# Refining a minibinder against a DNA starvation/stationary phase protection protein

The surface this binder covers is a mostly helical patch, with aromatic and aliphatic side chains lying among a few charged and polar ones. It belongs to the DNA starvation/stationary phase protection protein of a Planctomycetota bacterium, and the 66-residue minibinder meets it with two helices.

Target sequence: MRQQPLDQDLAALLADYQVLYMKLRGYHWTVTGPLFFGLHAKFEELYDEAAEKVDALAERLAARGARPPVTLREQLALARLKEDAGQPSANDMVRNVATDLETLNVSLRALEQAATRAGDAATQNLVQGYADGQEKTIWMLRAFLHG

Starting binder sequence: SSSSSEAAEIRAAIAQLQRFARYLERELARLRASGDDNDEDIEEIERFLAFTRREIRMLQRKLAQL

Modelled complex:
């Protein structure tokens, strides 16, 4: 089995979702203030979605005959998203998540095009669905912040 | 001072949630008026609006107890 450019992009995307997953879990654990109730639940919903995407991307890599990154060190090295070691306010947490999802959507749309060129309909469908769903999430988060 | 700061934070959160609820109400009106098949989007926004309204009521009660 040989690693292909599409496999490298899938692995990086998997790593990005792992970073996002932990960021959202951290926000879920640490959010305080009067917006706690809604945001605590929303961050959990979002990290559950991120975990499902990590699993699906790993399974897509395996279906392509590629080895997914399986250690945190490997994933951190591949990820383009950054961890958040800070203590953002509740609204800054929301802003950071929306920004990360926008960054991911750029990567998802690029990978969608690359998968189409490679004739990989399964990858194309997978990442198209993620990008479409995340556009709705980004819109809602931005509306929550700005209205 | 601590209670006063908490009340100010709660008022700001209520204002933010009320603005968000009004935005969601306008979006529902737009989708329903379009005549398109938007049932899934409408249901999702209705759920967010219902949750947001409950959150506003909860915070209003908390503010009244301060």
């Amino acid at each position: 089995m040989r690693q292909q450019p599409l496999d490298q992009d899938l692995a990086a995307l998997l790593a990005d979702y792992q970073v996002l997953y932990m960021k959202l879990r951290g926000y879920h654990w640490t959010v305080t203030g009067p917006l706690f109730f809604g945001l605590h639940a929303k961050f959990e919903e979002l990290y559950d979605e991120a975990a499902e995407k990590v699993d699906a991307l790993a399974e897509r890599l395996a279906a392509r005959g590629a080895r997914p990154p399986v250690t945190l060190r490997e994933q951190l090295a591949l990820a383009r998203l950054k961890e958040d070691a800070g203590q953002p306010s509740a609204n800054d947490m929301v802003r950071n998540v929306a920004t990360d999802l926008e960054t991911l959507n750029v990567s998802l749309r690029a990978l969608e095009q690359a998968a189409t060129r490679a004739g990989d309909a399964a990858t194309q469908n997978l990442v198209q669905g993620y990008a479409d769903g995340q556009e709705k999430t980004i819109w809602m988060l931005r509306a929550f912040l700005h209205g | 001072s601590s209670s006063s700061s908490e009340a100010a934070e709660i008022r700001a959160a209520i204002a933010q949630l009320q603005r968000f609820a009004r935005y969601l109400e306008r979006e529902l009106a737009r989708l329903r008026a379009s005549g398109d098949d938007n049932d899934e989007d409408i249901e999702e926004i209705e759920r967010f609006l219902a949750f947001t309204r409950r959150e506003i009521r909860m915070l209003q009660r908390k503010l009244a107890q301060l």

All structures and binding effects described here are computed predictions, not measurements. Each round edits the best design so far, and every edited residue belongs to the binder.

## Round 1: Ala13 to Ile and Leu59 to Asn

Ala13, in helix 1, rests against target Pro34 and Leu35, while Leu59, in helix 2, also meets Pro34. Put simply, changing them to Ile and Asn is predicted to make the binder stick far less tightly.

The variant cannot be placed reliably on the target. Ile may crowd a snug site, or Asn may remove useful nonpolar contact.

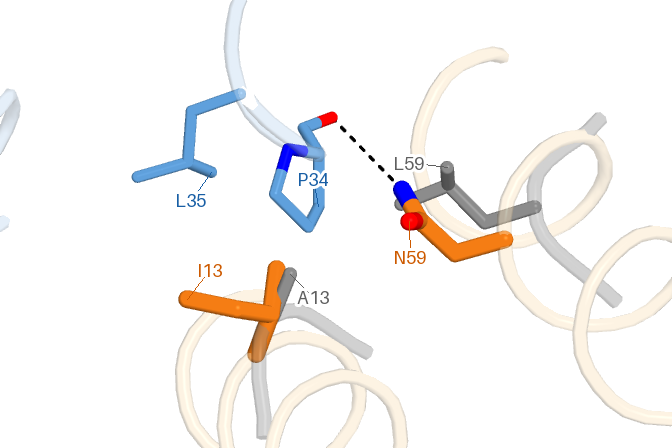
Ala13 to Ile and Leu59 to Asn beside target Pro34 and Leu35, with old side chains gray, new ones orange and target residues blue. Only one of the repeated predictions is pictured each time, with dashes for its possible hydrogen bonds; the discussion ignores those that don't recur across predictions.

## Round 2: Leu17 to Asn and Phe48 to Tyr

Leu17, in helix 1, touches target Leu35, and Phe48, in helix 2, lies against target Met140. With Asn and Tyr in their places, modelled binding worsens sharply.

Asn17 only grazes target Leu35 and Phe144. Tyr48 keeps the Met140 contact and hydrogen-bonds to target Lys42. A polar amide in oily surroundings is a plausible cost, though either edit could be responsible.

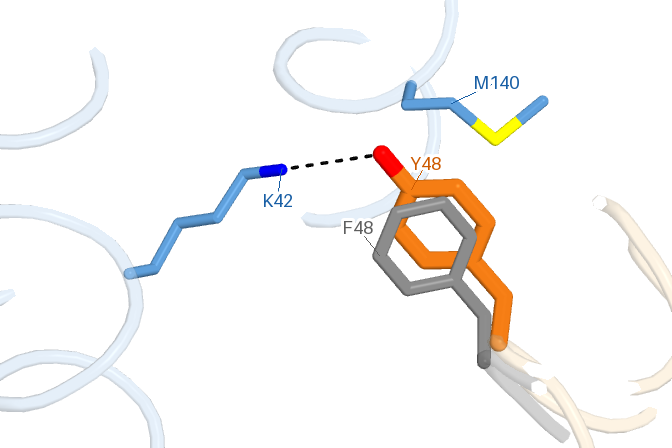
Phe48 to Tyr, with target Lys42 and Met140.

## Round 3: Phe48 to Trp and Glu55 to His

Phe48 sits on target Met140, and Glu55, further along helix 2, hydrogen-bonds to the backbone of target Gly38. Where Trp and His replace them, predicted affinity climbs, and both edits are carried forward.

Trp48 spans target Lys42 and Met140. His55 hydrogen-bonds to the target backbone at Pro34 and Gly38 and nestles against Leu35 and Phe37, while binder Phe51 also gains contact with Phe37. The new rings probably cover the surface more fully, but their contributions cannot be separated here.

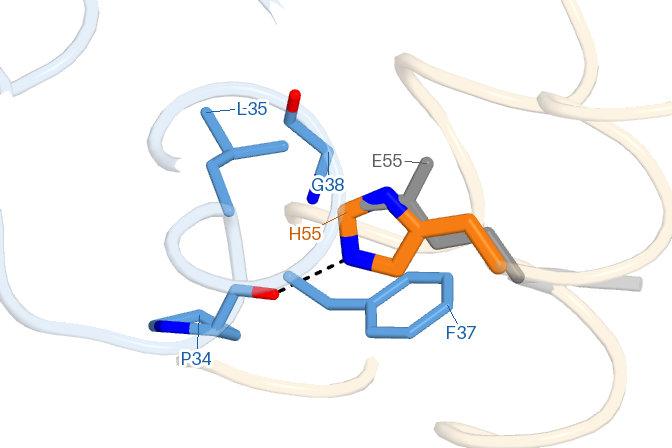
Glu55 to His, with target Pro34, Leu35, Phe37 and Gly38.

## Round 4: Phe51 to Leu

Phe51, in helix 2, covers target Phe37 and Gly38. In the Leu variant, the computed interaction is strengthened, making this the best design so far.

Leu51 keeps the Gly38 contact. Binder Leu17, Ile45 and Trp48 now reach target Phe144, Met140 and Leu141, respectively, although binder Gln16 stops leaning on Phe144. The smaller side chain may let the helices settle more comfortably.

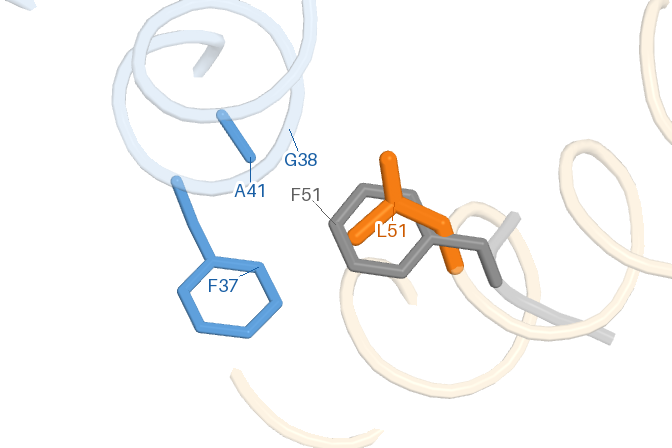
Phe51 to Leu, with target Phe37, Gly38 and Ala41.

## Round 5: Ser5 to Glu and His55 to Glu

Ser5, early in helix 1, has no lasting target contact, whereas His55 grips the target stretch from Pro34 to Gly38. Putting Glu at both positions is predicted to make the binder stick less tightly.

Glu5 stays out of the interface. Glu55 retains only the backbone hydrogen bond to Gly38, which makes it the likelier cause.

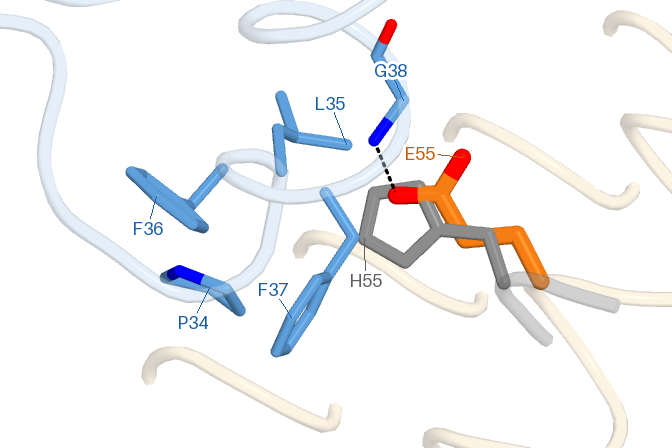
His55 to Glu, with target Pro34 through Gly38.

## Round 6: Leu17 to Phe and Glu44 to Met

Leu17 contacts target Leu35 and Phe144, and Glu44, in helix 2, just brushes target Lys42. With Phe and Met substituted, modelled binding holds about level, and neither edit is kept.

Phe17 has the same partners, while Met44 reaches target Lys136, Trp139 and Met140. Binder Tyr23, Trp48 and Leu51 lose some packing, so gains and losses may cancel.

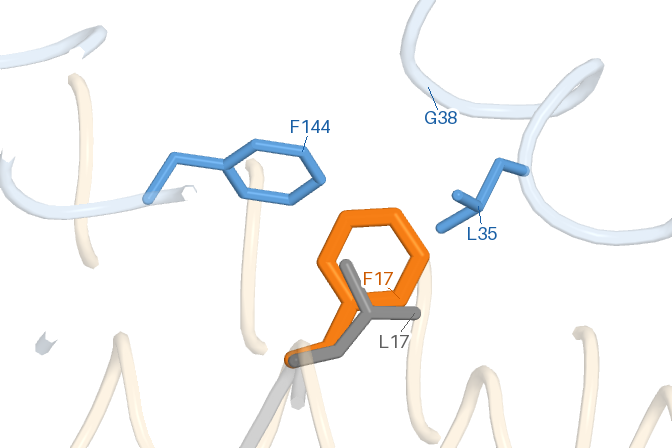
Leu17 to Phe, with target Leu35, Gly38 and Phe144.

## Round 7: Glu9 to Ile and Arg19 to Asn

In helix 1, Glu9 skims target Pro34 and Arg19 meets the target's last residue, Gly147. Where Ile and Asn replace them, predicted affinity slips.

Ile9 rests on Pro34 and Asn19 still meets Gly147, so the contacts do not explain the decline.

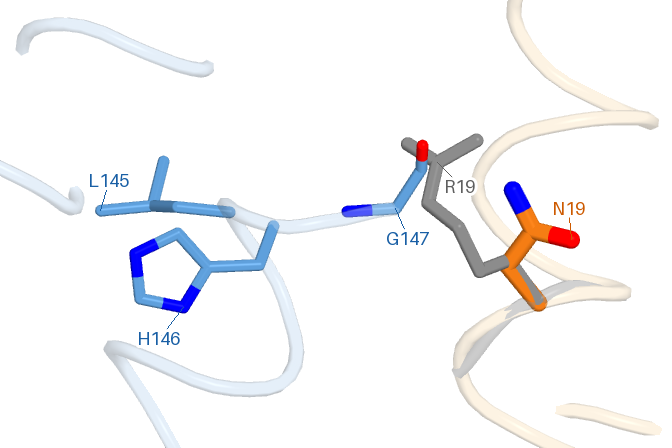
Arg19 to Asn, with target Leu145, His146 and Gly147.

## Round 8: Arg26 to Glu

Arg26, in helix 1, makes no persistent contact with the target. In the Glu variant, the computed interaction is essentially preserved, and Arg stays.

Glu26 finds no partner either, which probably explains why reversing the charge matters so little.

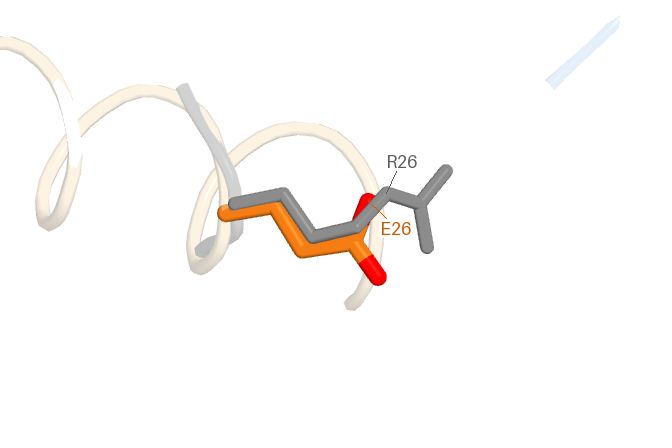
Arg26 to Glu, with no target residue close enough to draw.

## Round 9: Leu17 to Ala and Arg54 to Lys

Leu17 lies against target Leu35 and Phe144, and Arg54, in helix 2, against target Phe37. Swapping in Ala and Lys is expected to make the binder stick far less tightly.

No dependable bound arrangement emerges. Together with rounds 2 and 6, this suggests that position 17 needs hydrophobic bulk, although each of those variants carries a second edit.

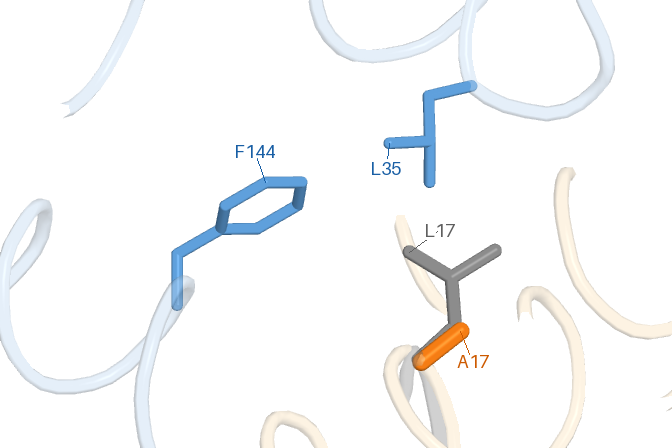
Leu17 to Ala, with target Leu35 and Phe144.

## Round 10: Arg47 to Lys

Arg47, in helix 2, has no stable partner on the target. When it becomes Lys, modelled binding roughly holds, and the edit is not adopted.

Lys47 is likewise unengaged, though binder Phe20 gains contact with target Met140. Exchanging one long, positive side chain for another probably disturbs little.

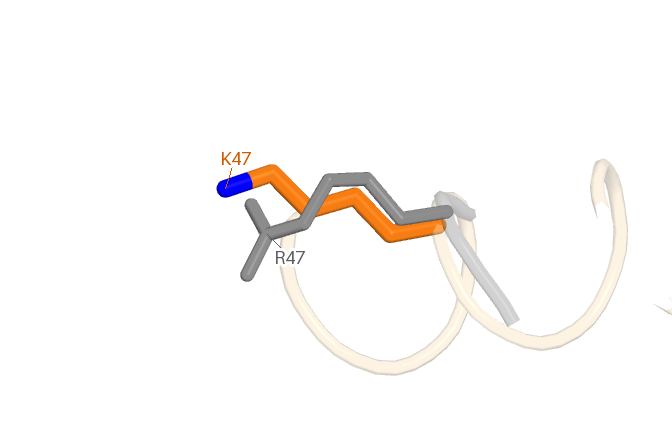
Arg47 to Lys, with no target residue near enough to show.

## Round 11: Leu24 to Trp and Trp48 to Tyr

Leu24, in helix 1, touches target Met140, while Trp48 covers target Lys42, Met140 and Leu141. Where both edits are made, predicted affinity falls steeply.

Trp24 adds contact with target Trp139. Tyr48 hydrogen-bonds to Lys42 but loses Leu141, and binder Leu17, Ile45 and Leu51 also lose packing. As in round 2, Tyr48 accompanies a large drop, so its hydroxyl may suit this site poorly. Crowding by Trp24 could also contribute.

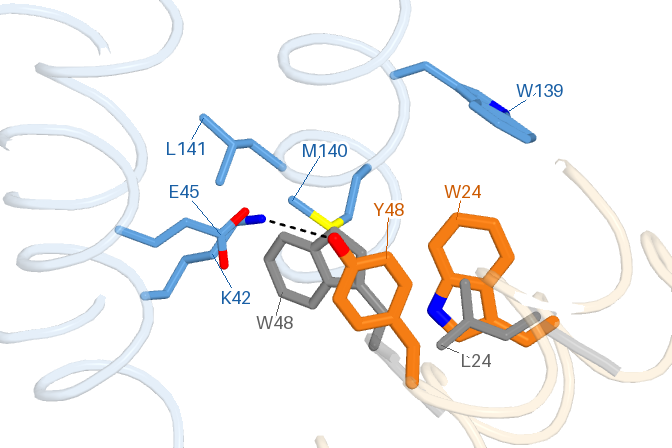
Trp48 to Tyr and Leu24 to Trp, with target Lys42, Glu45, Trp139, Met140 and Leu141.

## Round 12: Ile10 to Ala and Ile45 to His

Ile10, in helix 1, hardly reaches target Pro34, and Ile45, in helix 2, leans on target Met140. In the variant with Ala and His, the computed interaction is largely preserved, and neither edit is retained.

Both new residues keep those contacts. Binder Arg47 gains a salt bridge to target Glu45, while binder Tyr23 lets go of target Trp139. These and other shifts may offset each other.

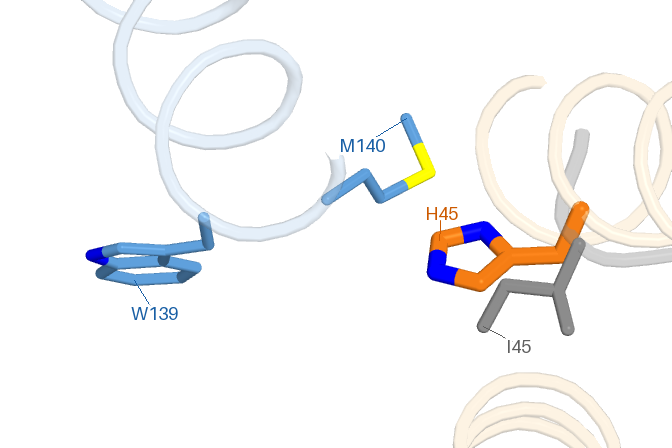
Ile45 to His, with target Trp139 and Met140.

## Round 13: His55 to Glu

His55 hydrogen-bonds to the target backbone at Pro34 and Gly38 and presses against Leu35, Phe37 and Gly38. Put simply, Glu here is predicted to make the binder stick less tightly.

Glu55 only skims that stretch. This single edit shows that His is favored over Glu, perhaps because a negative charge sits poorly among nonpolar side chains and backbone carbonyls.

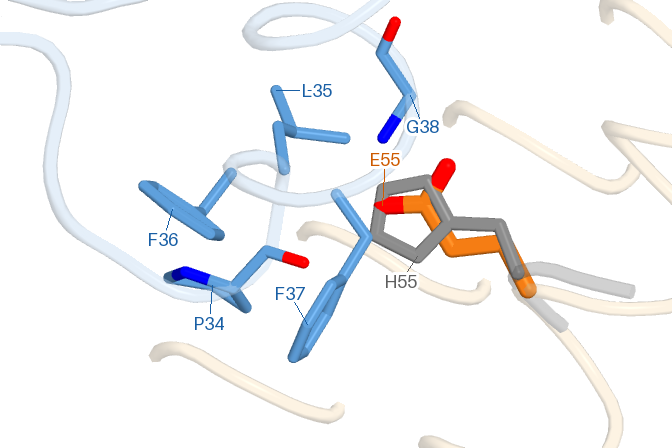
His55 to Glu, with target Pro34, Leu35, Phe36, Phe37 and Gly38.

## Round 14: Gln16 to Glu

Gln16, in helix 1, hydrogen-bonds to target Asn91 and the backbone of target Phe144. With Glu in its place, modelled binding worsens greatly.

Glu16 holds no lasting contact, and binder Ala13, Leu17 and Tyr23 lose packing. Glu has nearly the shape of Gln but is charged and cannot donate hydrogen bonds, so the amide probably serves as an anchor.

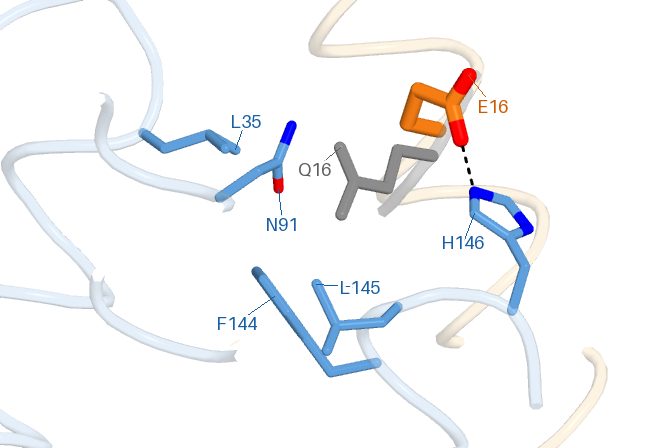
Gln16 to Glu, with target Leu35, Asn91 and Phe144 through His146.

## Round 15: Arg54 to Val and His55 to Gln

Arg54 and His55 both touch target Phe37, and His55 also bonds to the nearby target backbone. Where Val and Gln replace them, predicted affinity is about preserved, and the best design so far stands.

Val54 leaves the interface, and Gln55 keeps only Phe37, while binder Gln16 and Phe20 gain packing. The backbone hydrogen bonds thus seem dispensable, supporting the idea that the trouble with Glu55 is its charge.

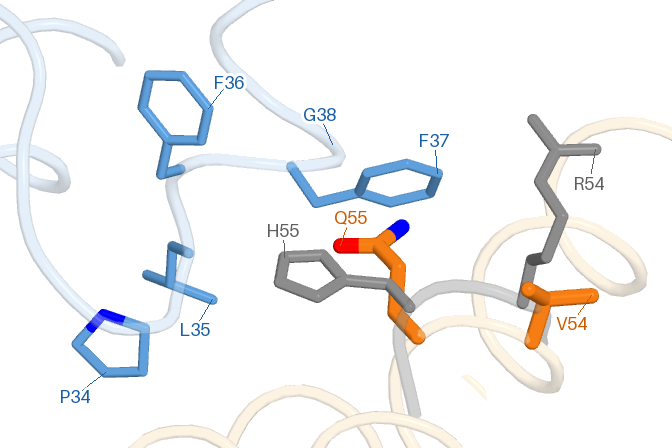
His55 to Gln and Arg54 to Val, with target Pro34 through Gly38.

## Round 16: Tyr23 to Ala and Glu44 to Lys

Tyr23, in helix 1, hydrogen-bonds to target Trp139 and lies against it, Ala143 and Gly147. Glu44 brushes target Lys42. In the variant with Ala and Lys, the computed interaction is strengthened, and both edits are kept.

Ala23 touches only Gly147, and Lys44 lies on target Met140. Binder Leu24 reaches Trp139, binder Glu27 takes over from binder Asp41 in a salt bridge with target Lys136, and binder Arg47 pairs with target Glu45. Removing the ring may allow this rearrangement, but neither edit can be credited alone.

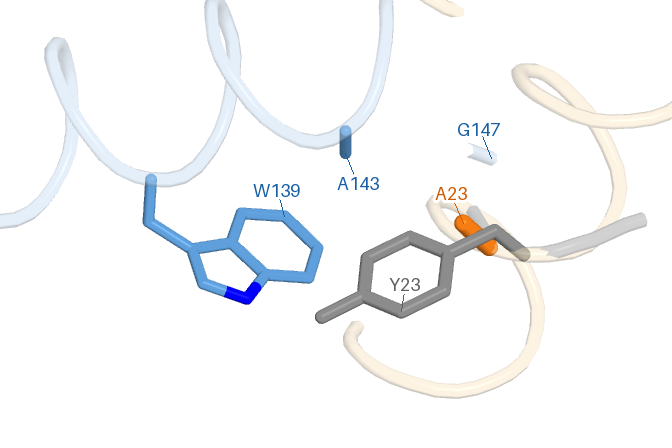
Tyr23 to Ala, with target Trp139, Ala143 and Gly147.

## What this target wants from a binder

The best design overall comes from round 16 and is predicted to bind far better than the start, in a confidently modelled complex. It carries Tyr23 to Ala, Glu44 to Lys, Phe48 to Trp, Phe51 to Leu and Glu55 to His.

Final binder sequence: SSSSSEAAEIRAAIAQLQRFARALERELARLRASGDDNDEDIEKIERWLALTRRHIRMLQRKLAQL

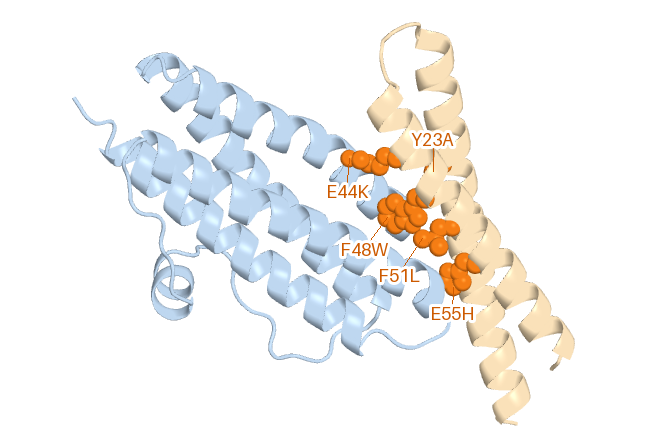
The final complex, with the target pale blue, the binder pale orange and side chains that differ from the start as orange spheres.

The predictions favor a broad hydrophobic face with a polar anchor. Single edits support Gln16 against target Asn91 and the Phe144 backbone, Leu rather than Phe at position 51 over target Gly38, and an uncharged residue such as His55 beside target Phe37. Paired edits suggest a bulky nonpolar residue at 17 for target Leu35 and Phe144, and Trp48 across target Lys42, Met140 and Leu141. Ala23 and Lys44 are favored together, accompanied by salt bridges from other binder residues to target Lys136 and Glu45.

The predictions disfavor Glu at binder position 55 and especially at 16. Less certainly, because these edits never come alone, they argue against a small or polar residue at 17, Tyr at 48, and disturbing Ala13 and Leu59 around target Pro34.